Substitutions in an antibody against a molybdopterin synthase subunit

The starting design was an antibody Fv, a pair of heavy-chain and light-chain variable domains, set against the sulfur carrier subunit of molybdopterin synthase from Rhabditina nematodes. All structures and effects on binding here were a model's predictions, plausible guesses rather than measurements. Residues are numbered sequentially along each chain, not by an antibody convention.

Target: MATPVEIRVRFFGKARELMACEETRATIPNTMSYQELKNLIFHELYIDLESIESACILAVDHTYLSDHSTVSLRPYSEVAIIPPLSGG

Starting design: VH: EVQLVQSGPEVKKPGASIKVSCRASGYTFTSGSMTWVRQAPGQGLEWMGWIIPRFGLTNSAQKFQGRVTMTTDTSTSTAYMEVRSLRSDDTAVYYCARRSSSKESSSPFQYWGQGTLVTVSS VL: DIVMTQSPLSLPVTLGQPASISCRSSRGSLDDDVISNLNWFQQRPGQSPRRLIHNVLPDRSGVPDRFSGSGSRTDFTLKISRVEAEDVGVYYCMQTHFQLITFGQGTKVEIK

This is the structural model for those sequences.
Amino acid sequence: MATPVEIRVRFFGKARELMACEETRATIPNTMSYQELKNLIFHELYIDLESIESACILAVDHTYLSDHSTVSLRPYSEVAIIPPLSGG
Amino acid sequence: EVQLVQSGPEVKKPGASIKVSCRASGYTFTSGSMTWVRQAPGQGLEWMGWIIPRFGLTNSAQKFQGRVTMTTDTSTSTAYMEVRSLRSDDTAVYYCARRSSSKESSSPFQYWGQGTLVTVSS
Amino acid sequence: DIVMTQSPLSLPVTLGQPASISCRSSRGSLDDDVISNLNWFQQRPGQSPRRLIHNVLPDRSGVPDRFSGSGSRTDFTLKISRVEAEDVGVYYCMQTHFQLITFGQGTKVEIK
């Protein structure tokens, strides 16, 4: 049973352009797998970003996540949505 | 096949509450979200909120915050929506609709319940 | 928050003729690629809504070819190439942004 926490979501590059926004807040479970977080971000909360999902890397509090990660969030943790740089 | 079957029509007095159920079948209940939409007589569609059953996460339109509670029972694949402190302008048909969270299944709002008429009158 | 504005709100049509419904979103205008995530729904009298267009594209399952969507950024159009009697009903555009879901006011299509 995961407890909801309010986090900061930041959009970079193409994600920022698609969302027309640099930062927002969301309430999500404080613990989940990396794949669960990707699904929540790209298919539930911010579906405008679905087209770039495969190219994006997620970071929590300035640490990149990997496919094997268990994501742990605290109140006001930063979740960054980072598409690749051009030429990538 | 995906089906959403809602509870039957109800008549309520002002000040009461109503809990509408939506039983889902034909897909993994926890693989997406459930959205609630209402439609007052002669009016358009109005989004009320959604729930993500896997996490118990909800979001509601500001108009309904404080009066609406959305829950699920994963053992019966059923979503519930409760409106408290009913007023006459809450008279509407209430719909549930499925929103897929998976790229392999149906797209958002492809599947709707049949609607539940709730009449609030003195 | 997004405001979705449909035009016209009432559309009398002639069988066999084309019809067109506009939807304008108040969403931002910063990115040319904001053309997806706009959906169109049809609600026949006494029935639940039915999706016709998913992300500006025709829904492939069960939707007649006479329905098509187009548009980009903030301006979108639903077209019916040849109106049939079964097309009577109310049509809604819908967009999701920042977890919020917003419907247009609806356009009532009637045979005149």

The heavy chain lay along the target helix carrying Glu36, Leu40 and Glu44, reaching across to Ile28 and Pro29 on a strand. The light chain covered a second target helix around Lys14 and Leu18, along with Ile47 and Asp48, and its third binding loop reached a largely hydrophobic patch around Met19.

The first step changed heavy-chain Ser101 to Tyr and light-chain Phe98 to Val. The serine had touched target His43 and hydrogen-bonded to Glu44, while the phenylalanine lay among target Phe11, Met19, Cys21, Thr24 and Tyr46. Predicted binding was essentially unchanged. Tyrosine rested against Asn39 and His43, and valine kept only Met19 and Thr24. Either both changes were tolerated or their effects cancelled.

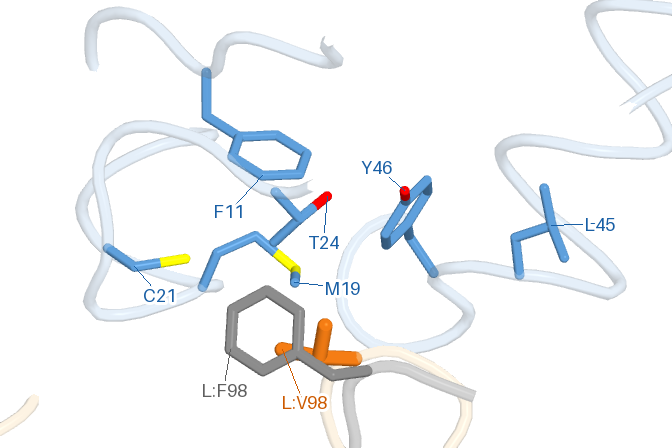
Light-chain Phe98 to Val near target Phe11, Met19 and Tyr46, with the old side chain gray, the new one orange and target residues blue. These views use one predicted model apiece and draw its polar contacts as dashes; a bond that most other predictions lack is treated as absent in the text.

Next came heavy-chain Phe55 to Gly, at a ring in the second binding loop that leaned on target Pro29 and Glu36. The predicted loss was large. The model could no longer place the antibody reliably. Glycine removes the hydrophobic surface and loosens the backbone, and either could have mattered.

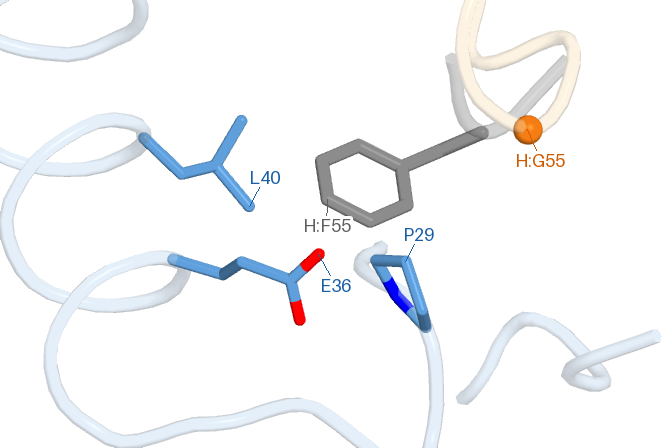
Heavy-chain Phe55 to Gly, laid onto the earlier pose, with target Pro29, Glu36 and Leu40.

The third step paired heavy-chain Ser101 to Asn with light-chain Asp33 to Asn, replacing the serine beside target His43 and Glu44 and an aspartate salt-bridged to target Lys14. It scored about level with the starting design. Asn101 only grazed His43, and Asn33 held no lasting contact. Neither original polar bond seemed essential, perhaps because water competes well for such partners.

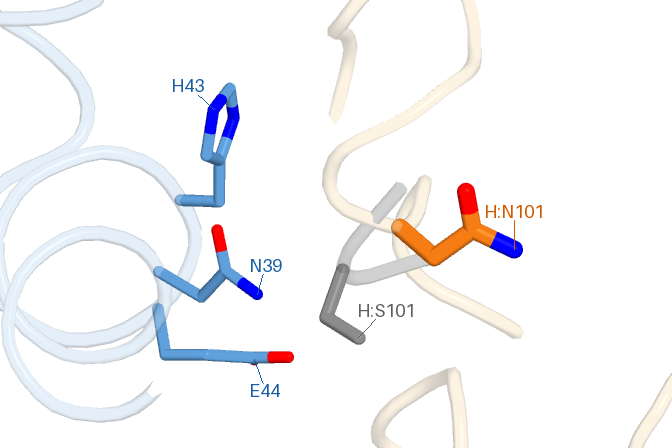
Heavy-chain Ser101 to Asn with target Asn39, His43 and Glu44.

The fourth step took light-chain His97 to Lys and Phe98 to Leu. The histidine had touched target Met19 and hydrogen-bonded to Asp48, next to the phenylalanine in its hydrophobic patch. The pair brought a predicted gain and was carried forward as the best design so far. Lysine formed a salt bridge with Asp48 and a hydrogen bond to the backbone of target Leu18, while leucine kept all the ring's partners. A full positive charge plausibly suited this acidic spot, though neither substitution was tried alone.

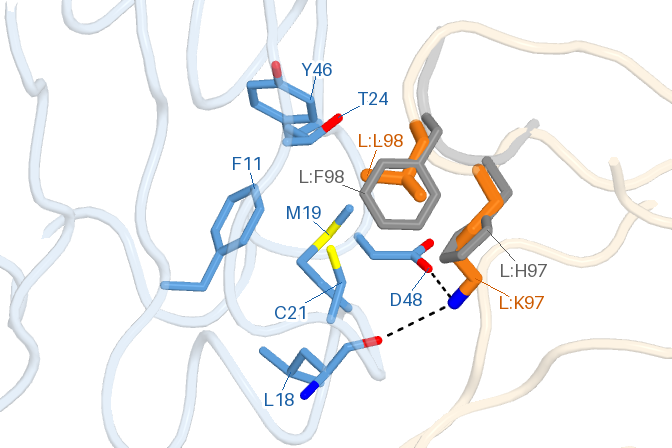
Light-chain His97 to Lys and Phe98 to Leu with target Phe11, Leu18, Met19 and Asp48.

Then light-chain Arg27 was changed to Lys. By now this arginine only brushed target Met19, Ala20 and Cys21. Predicted binding stayed about the same, and the substitution was not kept. Lysine just reached Ala20, so exchanging one positive side chain for another at the rim apparently mattered little.

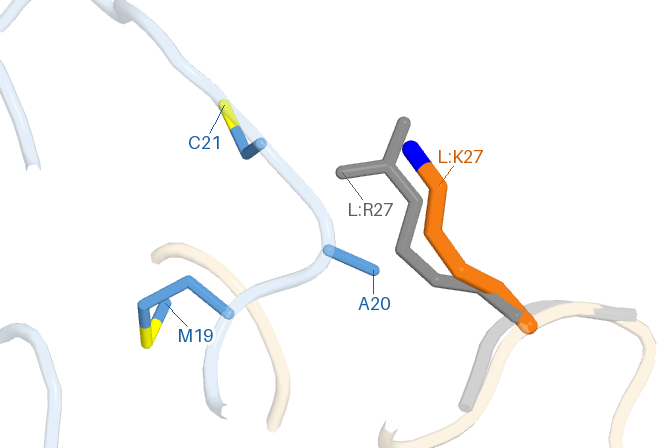
Light-chain Arg27 to Lys with target Met19, Ala20 and Cys21.

The sixth step was heavy-chain Phe55 to Ile, where the ring now met target Pro29, Glu36 and Leu40. This scored below the best design so far. Isoleucine retained Pro29 and Leu40, but the antibody shifted, and heavy-chain Ser33 and Trp50 lost target Glu44 and Leu45, respectively. Hydrophobicity alone seemed insufficient, with a flat ring probably fitting better than a branched chain.

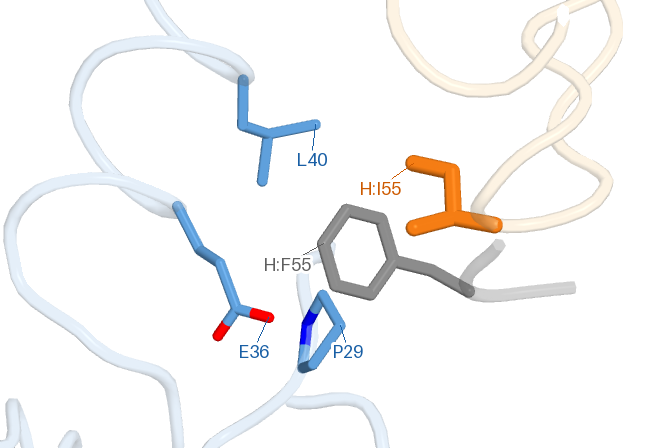
Heavy-chain Phe55 to Ile with target Pro29, Glu36 and Leu40.

The seventh step combined light-chain Arg27 to Lys, at the rim near target Ala20, with light-chain Thr96 to Gly, where threonine rested on target Ile47. Predicted binding was reduced. Lysine settled against Ala20, while glycine hardly reached Ile47. Since the lysine alone had been neutral, the likelier cause was losing the threonine's packing or its restraint on the loop.

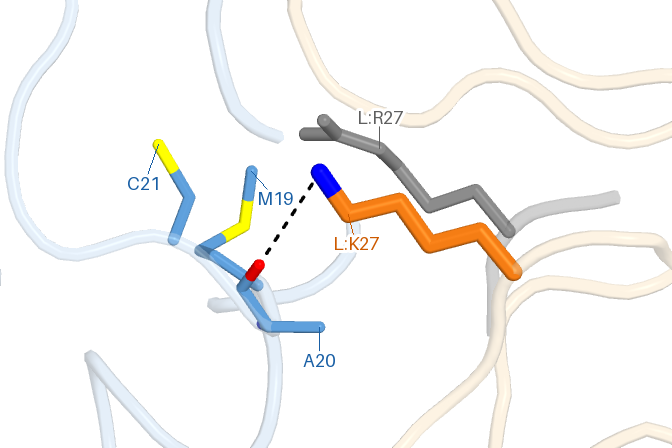
Light-chain Arg27 to Lys beside target Met19, Ala20 and Cys21.

Heavy-chain Arg99 to Lys followed. The arginine, in the third binding loop, had a salt bridge to target Glu44 and a hydrogen bond to its backbone. There was no clear predicted gain or loss, and arginine stayed. Lysine only skimmed target His43, Glu44 and Ile47. The contacts did not explain this tolerance, though the retained charge may have helped.

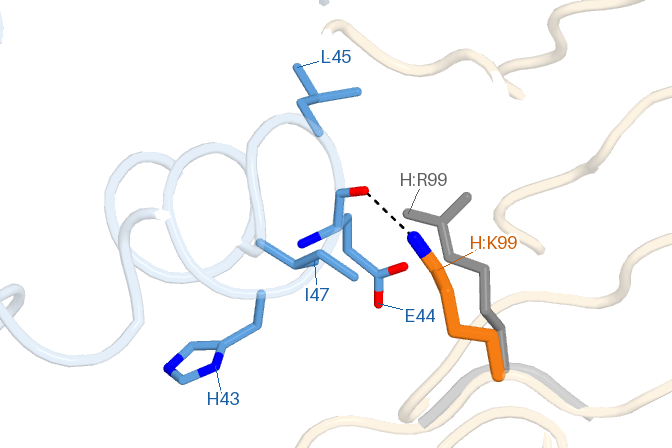
Heavy-chain Arg99 to Lys with target His43, Glu44, Leu45 and Ile47.

The ninth step changed heavy-chain Trp50 to Ala and Ser100 to Ala. Tryptophan had pressed against target Leu45, whereas serine made only glancing contact with His43 and Glu44. The variant scored far below the best design so far. Neither alanine engaged the target, and heavy-chain Ser33 lost its bond to Glu44. A gap left by the large indole ring was the natural suspect, although the serine change could have contributed.

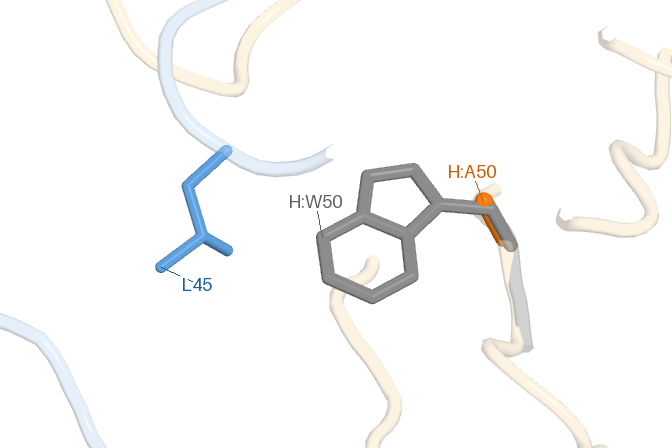
Heavy-chain Trp50 to Ala with target Leu45.

In the tenth step, light-chain Ser29 to Lys replaced a small residue lying against target Leu18. The result was a predicted loss. Lysine found no stable partner, and neighboring light-chain Leu30 came away from target Ala20. A long, charged side chain may have been hard to accommodate so close to the helix.

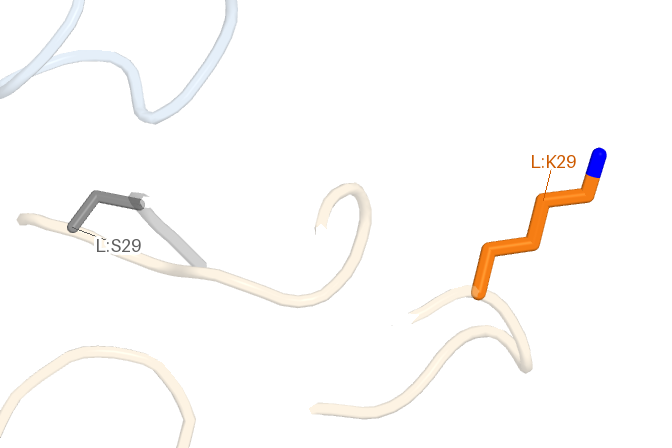
Light-chain Ser29 to Lys, with the old binder laid onto the new pose and no target residue near enough to draw.

The eleventh step was heavy-chain Phe55 to Tyr, at the ring touching target Pro29, Glu36 and Leu40. Predicted binding was about unchanged, so phenylalanine remained. Tyrosine still covered Pro29 and Leu40, consistent with a site that wanted an aromatic ring and had room for a hydroxyl.

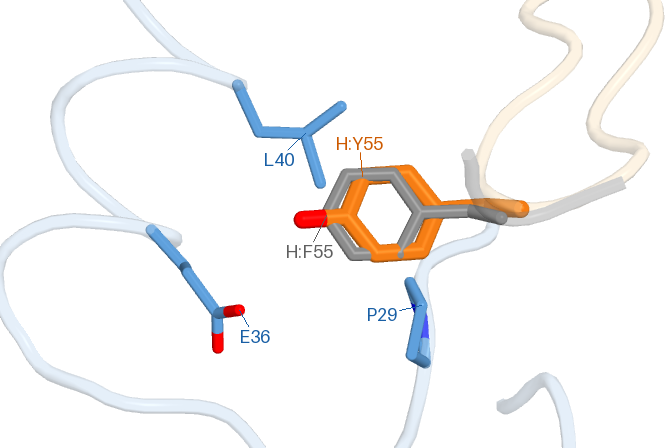
Heavy-chain Phe55 to Tyr with target Pro29, Glu36 and Leu40.

The twelfth step joined heavy-chain Ser31 to Gln with Phe55 to Arg. The serine had been just within reach of target Glu44, and the ring had its usual place by Pro29 and Leu40. Predicted binding was greatly reduced. No dependable docking arrangement emerged. A flexible, charged arginine was probably a poor cover for that nonpolar surface, even with target Glu36 nearby, but the glutamine's share was unknown.

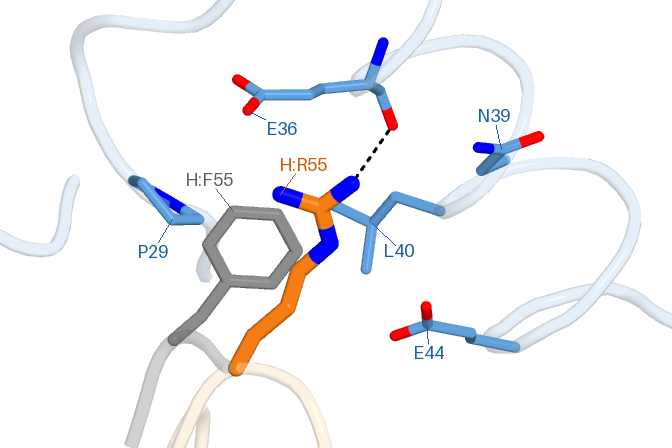
Heavy-chain Phe55 to Arg with target Pro29, Glu36 and Leu40.

Next was heavy-chain Ser33 to Gly, at a serine in the first binding loop that hydrogen-bonded to target Glu44. It scored above the best design so far and took its place. Glycine bonded to Glu44 through its backbone, and the third heavy-chain loop gained contacts: Ser100 with the backbone of target His43, Ser102 with Asn39 and Ser106 with Glu50. Removing the side chain may have let the helix sit closer, outweighing the lost salt bridge between light-chain Asp31 and target Lys14.

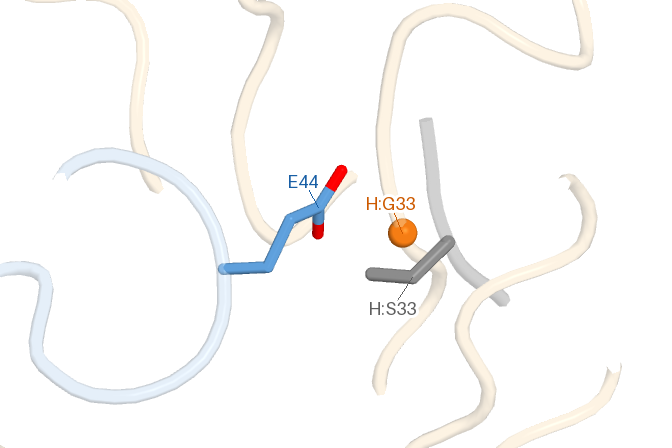
Heavy-chain Ser33 to Gly with target Glu44.

With Gly33 in place, the fourteenth step revisited heavy-chain Phe55 to Tyr, the ring now resting on target Pro29 and Leu40. This time predicted binding improved, and tyrosine joined the best design so far. Its partners were the same, while farther away light-chain Ser29 gained a hydrogen bond to target Glu17. The local contacts did not explain the gain, which apparently depended on the glycine background.

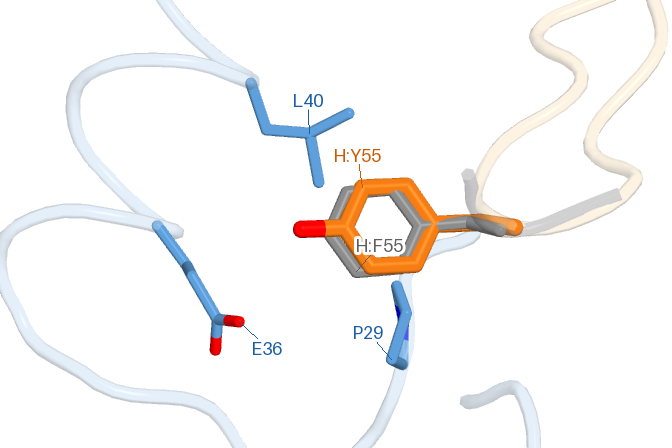
Heavy-chain Phe55 to Tyr in the Gly33 design, with target Pro29, Glu36 and Leu40.

The fifteenth step changed light-chain Thr96 to Asn and Lys97 to Val. Threonine had touched target Ile47 and hydrogen-bonded to Asp48, while lysine lay along Met19 and bonded to the backbone of Leu18. Together they produced a predicted loss. Asparagine kept only Ile47, valine lost touch with the target, and light-chain Ser29 and Leu30 gave up their bonds to target Glu17. Valine lacks lysine's reach and its hydrogen-bond donor, though either substitution could have been responsible.

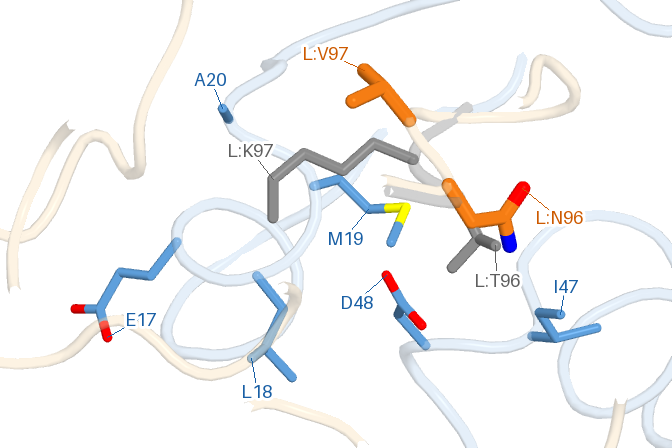
Light-chain Thr96 to Asn and Lys97 to Val with target Leu18, Met19, Ile47 and Asp48.

Then came heavy-chain Ser31 to Gln with Ser100 to Arg. Ser31 was still marginal to target Glu44, but Ser100 now hydrogen-bonded to Glu44 and the backbone of His43. The predicted loss was large. Glutamine stayed marginal, arginine made no persistent contact, and heavy-chain Arg99, Ser102 and Phe109 also lost interactions. Arginine was probably too bulky for the serine's niche, although Gln31 had now appeared in two large losses and could not be cleared.

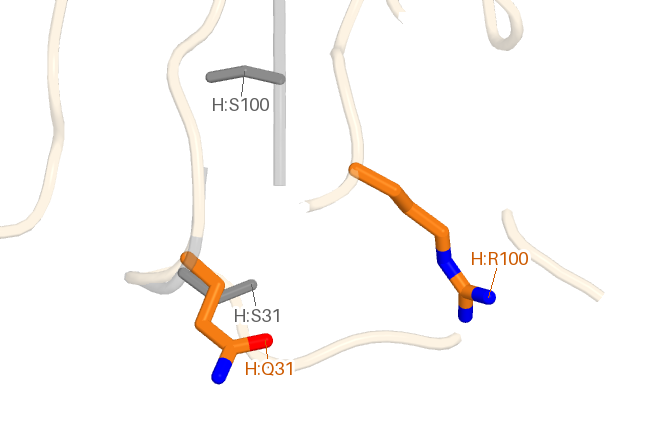
Heavy-chain Ser31 to Gln and Ser100 to Arg, with the old binder laid onto the new pose and no target residue near enough to draw.

The seventeenth step paired heavy-chain Ser105 to Thr with light-chain Leu98 to Gly. The serine only grazed target Glu50, while leucine nestled among target Phe11, Met19, Cys21 and Thr24. Predicted binding was reduced. Threonine had no regular partner, and glycine made only faint contact with target Met19, Leu45 and Tyr46. Emptying the hydrophobic patch was the likelier cause, though it was not isolated.

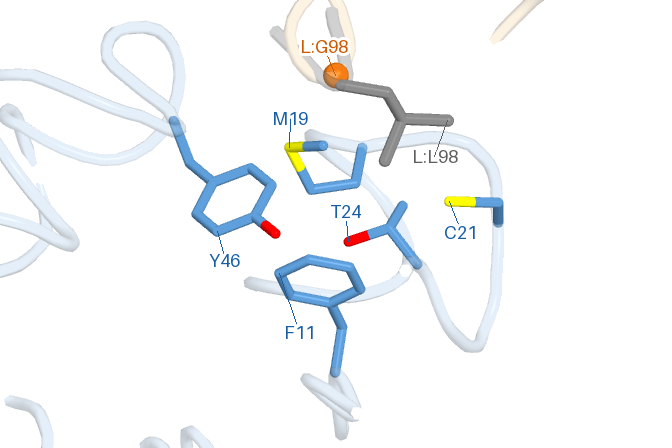
Light-chain Leu98 to Gly with target Phe11, Met19, Cys21, Thr24 and Tyr46.

The eighteenth step was heavy-chain Ser102 to Lys, at a serine lying against target His43. It scored below the best design so far. Lysine kept His43 and added a salt bridge to target Glu53, but heavy-chain Arg99 lost its bond to the backbone of target Leu45, and light-chain Asp31 came close to the like-charged target Glu17. The new charge pair apparently did not repay these disturbances.

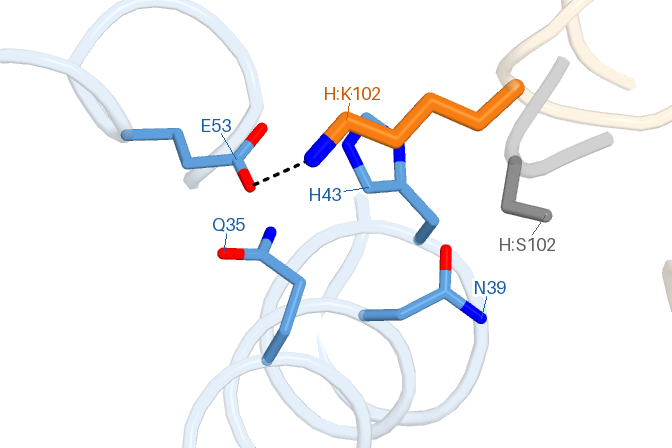
Heavy-chain Ser102 to Lys with target Asn39, His43 and Glu53.

The best design overall came from the fourteenth step, carrying heavy-chain Ser33 to Gly and Phe55 to Tyr, plus light-chain His97 to Lys and Phe98 to Leu. Its predicted binding was far above that of the start, and its interface was modelled with confidence.

Final design: VH: EVQLVQSGPEVKKPGASIKVSCRASGYTFTSGGMTWVRQAPGQGLEWMGWIIPRYGLTNSAQKFQGRVTMTTDTSTSTAYMEVRSLRSDDTAVYYCARRSSSKESSSPFQYWGQGTLVTVSS VL: DIVMTQSPLSLPVTLGQPASISCRSSRGSLDDDVISNLNWFQQRPGQSPRRLIHNVLPDRSGVPDRFSGSGSRTDFTLKISRVEAEDVGVYYCMQTKLQLITFGQGTKVEIK

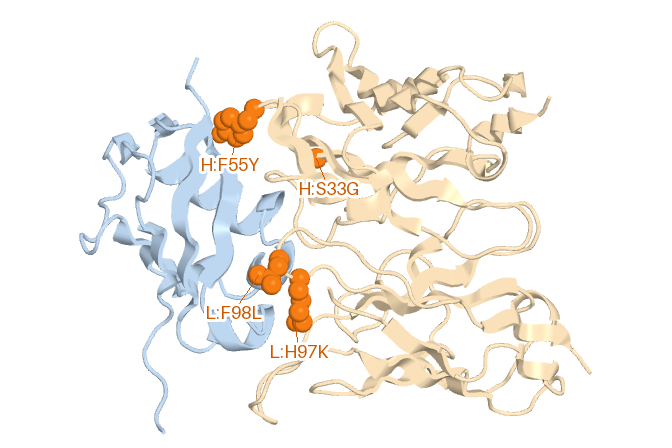
The whole final complex, with the target pale blue, the antibody pale orange and the side chains that differ from the start as orange spheres.

On the heavy chain, the predictions favored an aromatic ring at position 55 over target Pro29 and Leu40, and glycine at 33, with its backbone bonded to target Glu44. Less certainly, since the evidence came from paired substitutions, they favored Trp50 against target Leu45 and a small serine at 100. On the light chain, with the same caution, they favored Thr96 beside target Ile47, a long hydrogen-bond donor such as lysine at 97 between target Leu18 and Asp48, and a hydrophobic side chain such as leucine at 98, by target Phe11 and Met19.

The predictions argued against stripping those packing residues down to glycine or alanine, and against replacing interface serines with long positive side chains, even on this acidic surface. Individual salt bridges were often dispensable, and what the model seemed to favor most was covered hydrophobic patches and loops sitting close against the target's helices.